# A nanobody interface on the strands of a Flammeovirga lipoprotein

An isoleucine projects from a strand of this Flammeovirga lipoprotein, in a site where hydrophobic side chains lie among charged ones. The binder, a nanobody (VHH), meets that site with all three of its complementarity-determining regions (CDRs). All structures and binding effects described here are computed, not measured.

Target sequence: MNCRFLFYTLLSLITISLFTTCSDDEHQMVFEKIITSEPTLVENGEIIQFVDSTVLKLNIEEEKVFGEFDWNTSNTERISGKLIGTIHDNVIKAICSYEQGGSLIREEKVIKLGKNFAHFRIGGKMKLQDGVYLYSSNDENVEYGAKIPRKF

Starting nanobody: QVQLQESGGGLVQAGGSLRLSCTASGRTDGIFVMGWFRQAPGKDREFVAAIDWISDITDNAGSVKGRFTISRDNAKNTVYLQMNSLKPEDTAVYYCAAEKVEPGKDLNIVIYWGQGTQVTVSS

Predicted structure:
Amino acid sequence: MNCRFLFYTLLSLITISLFTTCSDDEHQMVFEKIITSEPTLVENGEIIQFVDSTVLKLNIEEEKVFGEFDWNTSNTERISGKLIGTIHDNVIKAICSYEQGGSLIREEKVIKLGKNFAHFRIGGKMKLQDGVYLYSSNDENVEYGAKIPRKF
Amino acid sequence: QVQLQESGGGLVQAGGSLRLSCTASGRTDGIFVMGWFRQAPGKDREFVAAIDWISDITDNAGSVKGRFTISRDNAKNTVYLQMNSLKPEDTAVYYCAAEKVEPGKDLNIVIYWGQGTQVTVSS
């Protein structure tokens, strides 16, 4: 991230220059999927509506990947984690660090990028190695879950 | 590629406090956790505390919960271990450790270790 536009406005010889919004998210890709149930009136007069959401934010610099992952479902504990890893041939392998049940969890996420979507590997055996849950290297049948559309 | 420099060890009376520091230098991009291990004479090296470098979530071994606090200085690639209410059984060499993701086709995790700093807690 580079935030230099303030210097342009302070120069004694300033002209109207191209102002860019400075943000550490300038190269960030955002993928989002939101599933909302129909509102339902239940016996006690309440209106209920289930909302499930997945948000994945990725910053990729050469082969390095940094990111954020937020997974909120109506019937499970929300997972809000951060990612660090690598990308090769449009496949991201990253450590996701998050808290669940009061414990710090570190586990590998495998994310396949398409042109306008991302989706996570689902299933597969994991092994605890040096405090990180990693996928077994001998898994031959990698499956991917639902596509998460790119929003930005 | 990563060098870890420890400081802050020494001799202290039981009930006292010490603060350990560890600074990472070199190619530190990709570090995702830093922490502390310790090894008493004749025992295996054991986990003490860690801080997740990307989420700032901390974890402490049960034997030190409530007494030791790990923290970091984001600007200096430095972690601290504040050790309070020290007991003679805390006597050990304390090692700084860092885990780093290295570039590659697969997720490659490398562990770097400091040389250790002696903490001695007298009765």

Numbering is sequential along each chain and follows no antibody scheme. Each design makes one substitution in the template, meaning the best nanobody so far, which is initially the starting sequence.

## CDR3 against target K93 and I95

The first design carries D106N in CDR3, where the aspartate forms a salt bridge with target K93. The model predicts impaired binding. The asparagine still hydrogen-bonds to K93, while binder I54 loses its contact with target S97. A neutral amide probably cannot replace the attraction between opposite charges.

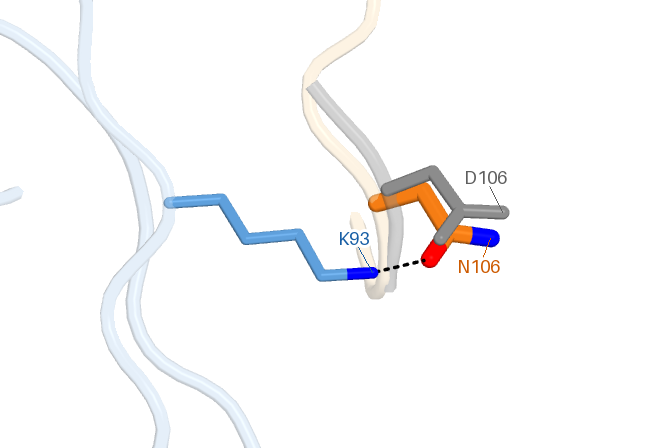
D106N is shown beside target K93, with the old side chain gray, the new one orange and the target blue. Dashes in these pictures mark polar contacts in a single prediction; the text goes by what most predictions agree on, which may be fewer bonds.

L107R replaces the adjacent leucine, which rests against target K93, A94, I95 and E108. This design is predicted to bind more loosely than the template. It cannot be placed reliably on the target, so its contacts are unknown. Although target E108 offers an opposite charge, a long cationic side chain may fit poorly between K93 and I95.

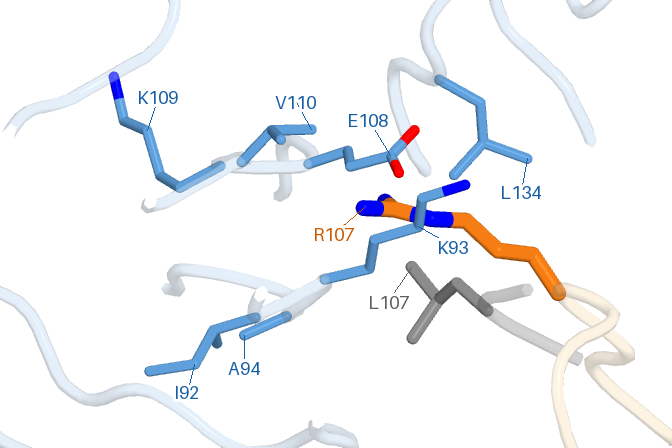
L107R is laid onto the template's pose, near target K93, A94, E108 and L134.

L107Y puts an aromatic ring in place of the same leucine. The resulting nanobody is predicted to underperform the template by a wide margin, and its placement is again uncertain. The space that accommodates a branched leucine may be unable to take a larger, rigid ring.

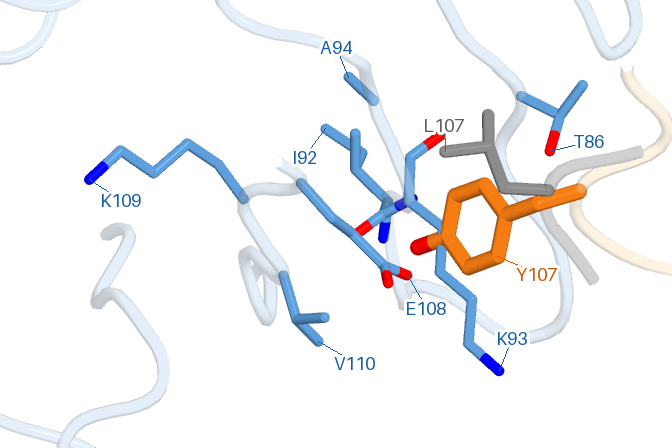
L107Y is laid onto the template's pose, near target T86, K93, A94 and E108.

V101E changes a CDR3 valine that touches target I95. For this variant, the computed affinity declines. No dependable arrangement of the complex emerges, but a plausible cost is stripping water from a carboxylate beside a hydrophobic side chain.

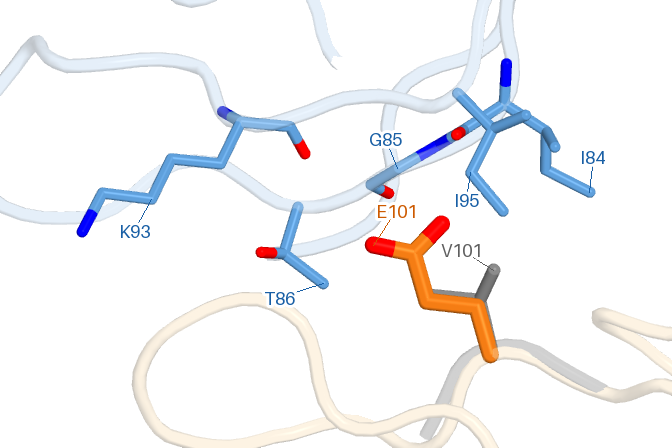
V101E is superimposed on the template's pose, with target I84, T86, K93 and I95.

## CDR2 and CDR1 around target R106

D52I alters a CDR2 aspartate that forms a salt bridge with target R106, hydrogen-bonds to S97 and lies against L104. The substitution is predicted to hinder binding severely. The new contacts are unresolved, but isoleucine can make neither polar interaction, which likely explains the loss.

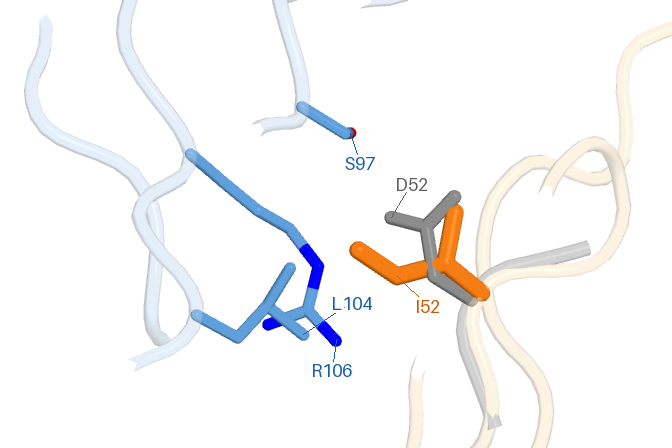
D52I is laid onto the template's pose, facing target S97, L104 and R106.

F32E replaces the CDR1 phenylalanine that covers target I95, R106 and V132. The expected effect on affinity is strongly detrimental, and the model finds no trustworthy pose. Glutamate could in principle pair with R106, but this apparently does not compensate for removing a ring from a largely nonpolar patch. The starting nanobody remains the template.

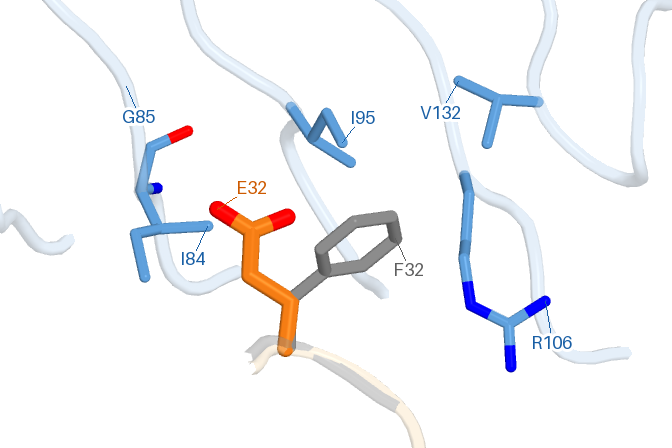
F32E is superimposed on the template's pose, among target I84, I95, R106 and V132.

## CDR1 and CDR3 from target K64 to E108

G30T adds a side chain in CDR1, where glycine only grazes target I84. The model predicts improved binding, and this design becomes the template. The threonine lies against target K64, F66 and I84, suggesting that it fills space the glycine leaves empty.

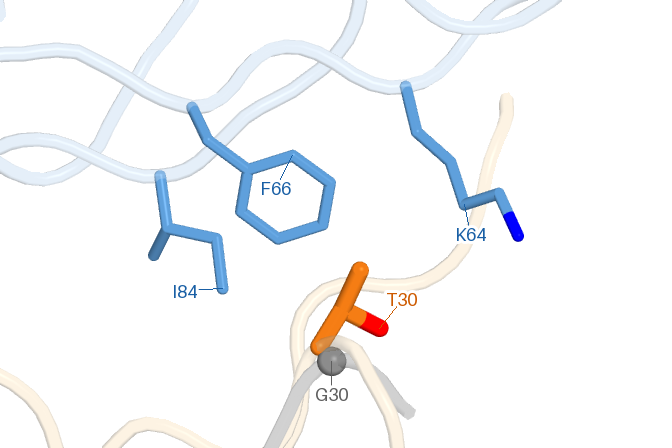
G30T is shown with target K64, F66 and I84.

On this template, L107S shortens the CDR3 leucine that meets target K93, A94, I95 and E108. The design is predicted to bind far more loosely and has no reliable placement. Serine is probably too small and polar to reproduce the packing. Together with arginine and tyrosine, it suggests that both the shape and the hydrophobicity of leucine matter.

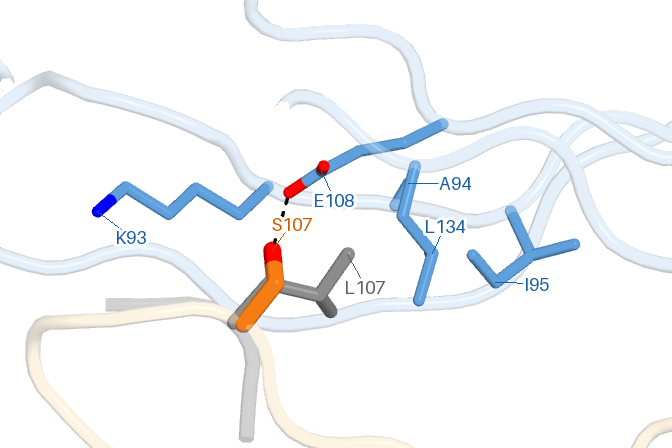
L107S is shown among target K93, A94, I95 and E108.

P103Y exchanges a CDR3 proline that contacts target E63. The nanobody carrying it underperforms the template in the prediction. Tyrosine reaches target E63, K64, G85 and T86, and binder I111 gains contact with target D130, but binder T30 loses contact with target K64. The bulky ring may crowd the region around K64, so that a wider footprint gives a poorer fit.

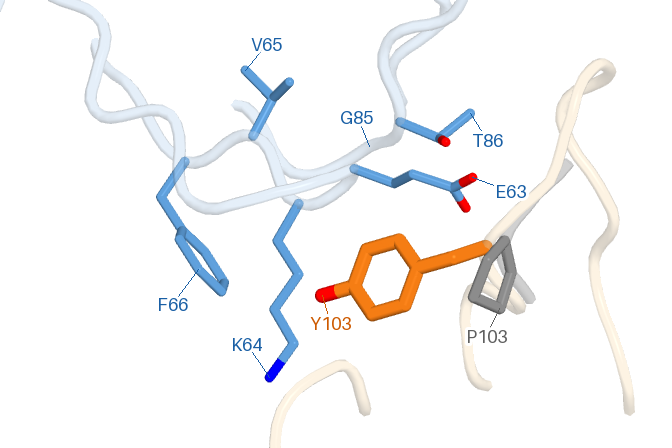
P103Y is shown beside target E63, K64, G85 and T86.

D29M replaces a CDR1 aspartate that lies against target K64 and forms a salt bridge with it. For this variant, the modelled affinity declines. Methionine touches both K64 and target F66, but the added nonpolar contact seems to be worth less than the lost charge pair.

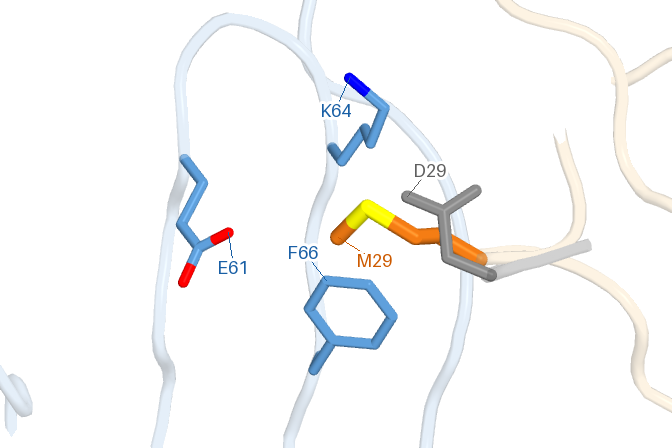
D29M is shown with target E61, K64 and F66.

## The base of CDR3 and the surface around target I84

V110I enlarges a CDR3 valine that has no persistent contact with the target. The substitution is predicted to be roughly neutral for binding and is not retained. Isoleucine likewise finds no stable partner, which probably explains the result, although binder I111 now settles against target D130.

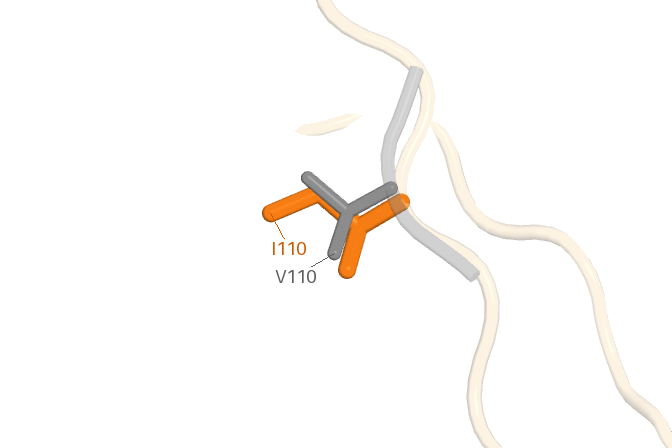
V110I is shown with no target residue near enough to be drawn.

I54L changes the branching of a CDR2 side chain that sits against target K82, I84 and S97. The expected effect on affinity is beneficial, and I54L joins G30T in the template. Leucine touches the same residues, so the contacts do not explain the gain. A more comfortable fit to that surface is one possibility.

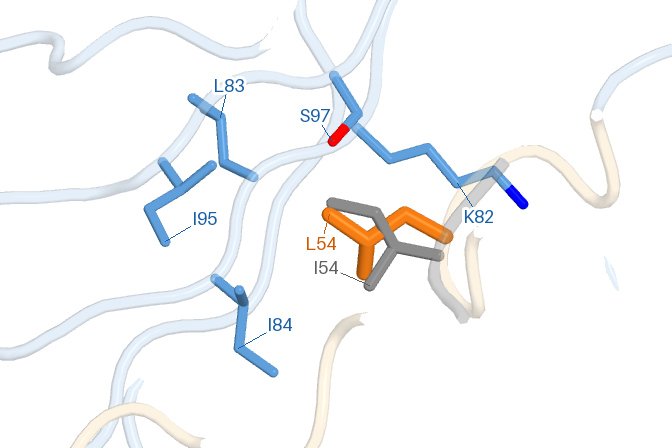
I54L is shown against target K82, I84, I95 and S97.

I111M alters a CDR3 isoleucine that only brushes target D130. The model predicts essentially unaltered binding, and the template is unchanged. Methionine makes no lasting contact, consistent with a peripheral position that contributes little.

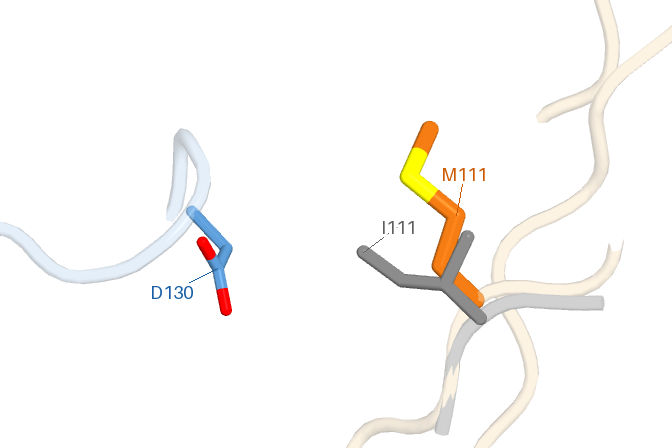
I111M is shown near target D130.

T30D replaces the CDR1 threonine introduced earlier, which meets target K64, F66 and I84. This design is predicted to bind more loosely than the template. Aspartate keeps only the I84 contact and forms no salt bridge with K64, while binder F32 loses contact with target V132. The position appears to suit a small, partly nonpolar side chain better than a charge.

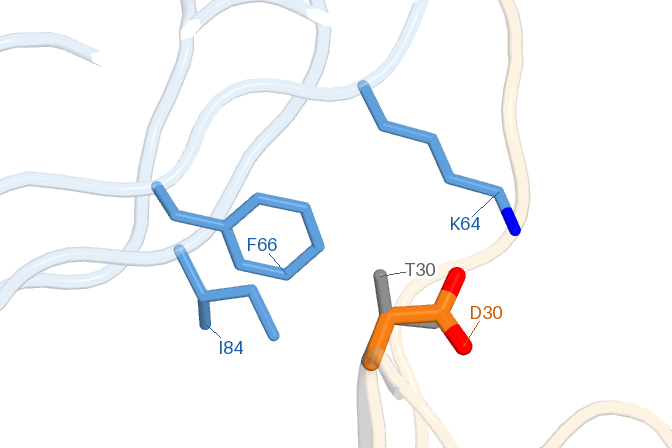
T30D is shown with target K64, F66 and I84, with the template laid onto the new pose.

## CDR3 toward target E63 and D130

P103V returns to the CDR3 proline beside target E63. The nanobody carrying it is predicted to outperform the template and takes its place. Valine contacts target E63, K64 and T86, and binder I111 gains contact with target D130. Tyrosine at this position produces those contacts too, so they cannot alone explain the gain. The compact valine may make them with less crowding.

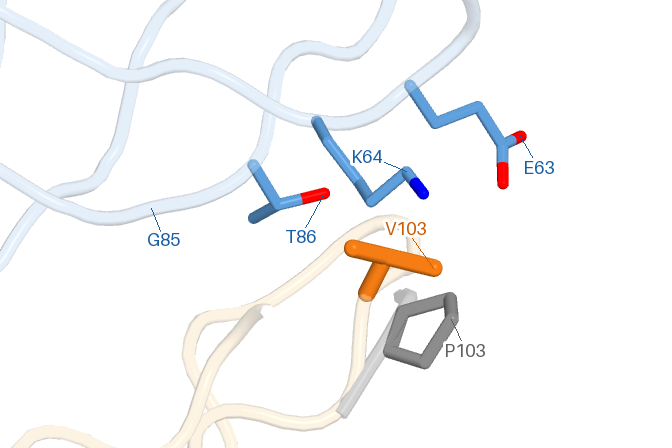
P103V is shown beside target E63, K64, G85 and T86.

I109Y replaces a CDR3 isoleucine nestled against target I95, V132 and L134. For this variant, the computed affinity declines. Tyrosine leaves that patch, lies against target D130, and hydrogen-bonds to D130 and the backbone of target Q129. Binder F32, V103 and I111 also lose their respective contacts with target V132, T86 and D130. The new hydrogen bonds apparently do not repay the lost packing.

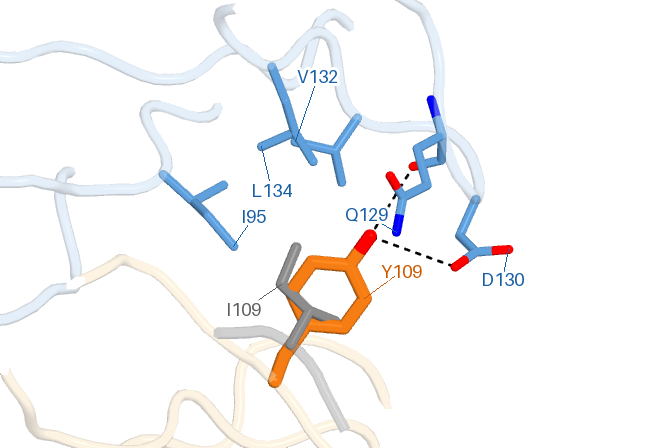
I109Y is shown with target I95, Q129, D130, V132 and L134.

## The interface as a whole

The best design overall combines G30T, I54L and P103V. It is predicted to bind far better than the starting nanobody, and its interface is modelled with moderate confidence.

Final nanobody: QVQLQESGGGLVQAGGSLRLSCTASGRTDTIFVMGWFRQAPGKDREFVAAIDWLSDITDNAGSVKGRFTISRDNAKNTVYLQMNSLKPEDTAVYYCAAEKVEVGKDLNIVIYWGQGTQVTVSS

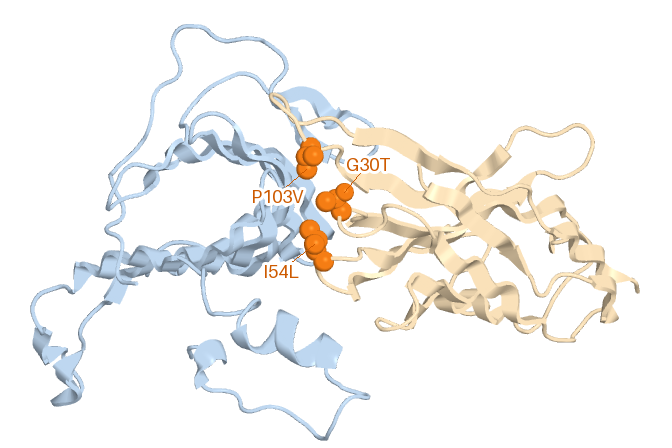
The final complex is shown with the target pale blue, the binder pale orange and the side chains introduced by G30T, I54L and P103V as orange spheres.

The predictions favor a binder that surrounds target I95 with well-fitting hydrophobic side chains: an aromatic F32 and the aliphatic V101, L107 and I109. Around this core they favor acidic residues facing the target's basic ones, with binder D29 paired to K64, D52 to R106 and D106 to K93. The predicted gains come from modest, uncharged side chains, namely threonine at binder position 30 and leucine at 54, both beside target I84, and valine at 103, beside target K64 and T86. Binder positions 110 and 111 appear indifferent to the conservative substitutions tried.

The same predictions argue against neutralizing the salt bridges, placing charged or small polar residues in the core, putting aspartate at position 30, or introducing tyrosine at 103, 107 or 109. On this surface they favor side chains that match the local space and polarity over those that simply reach more of the target.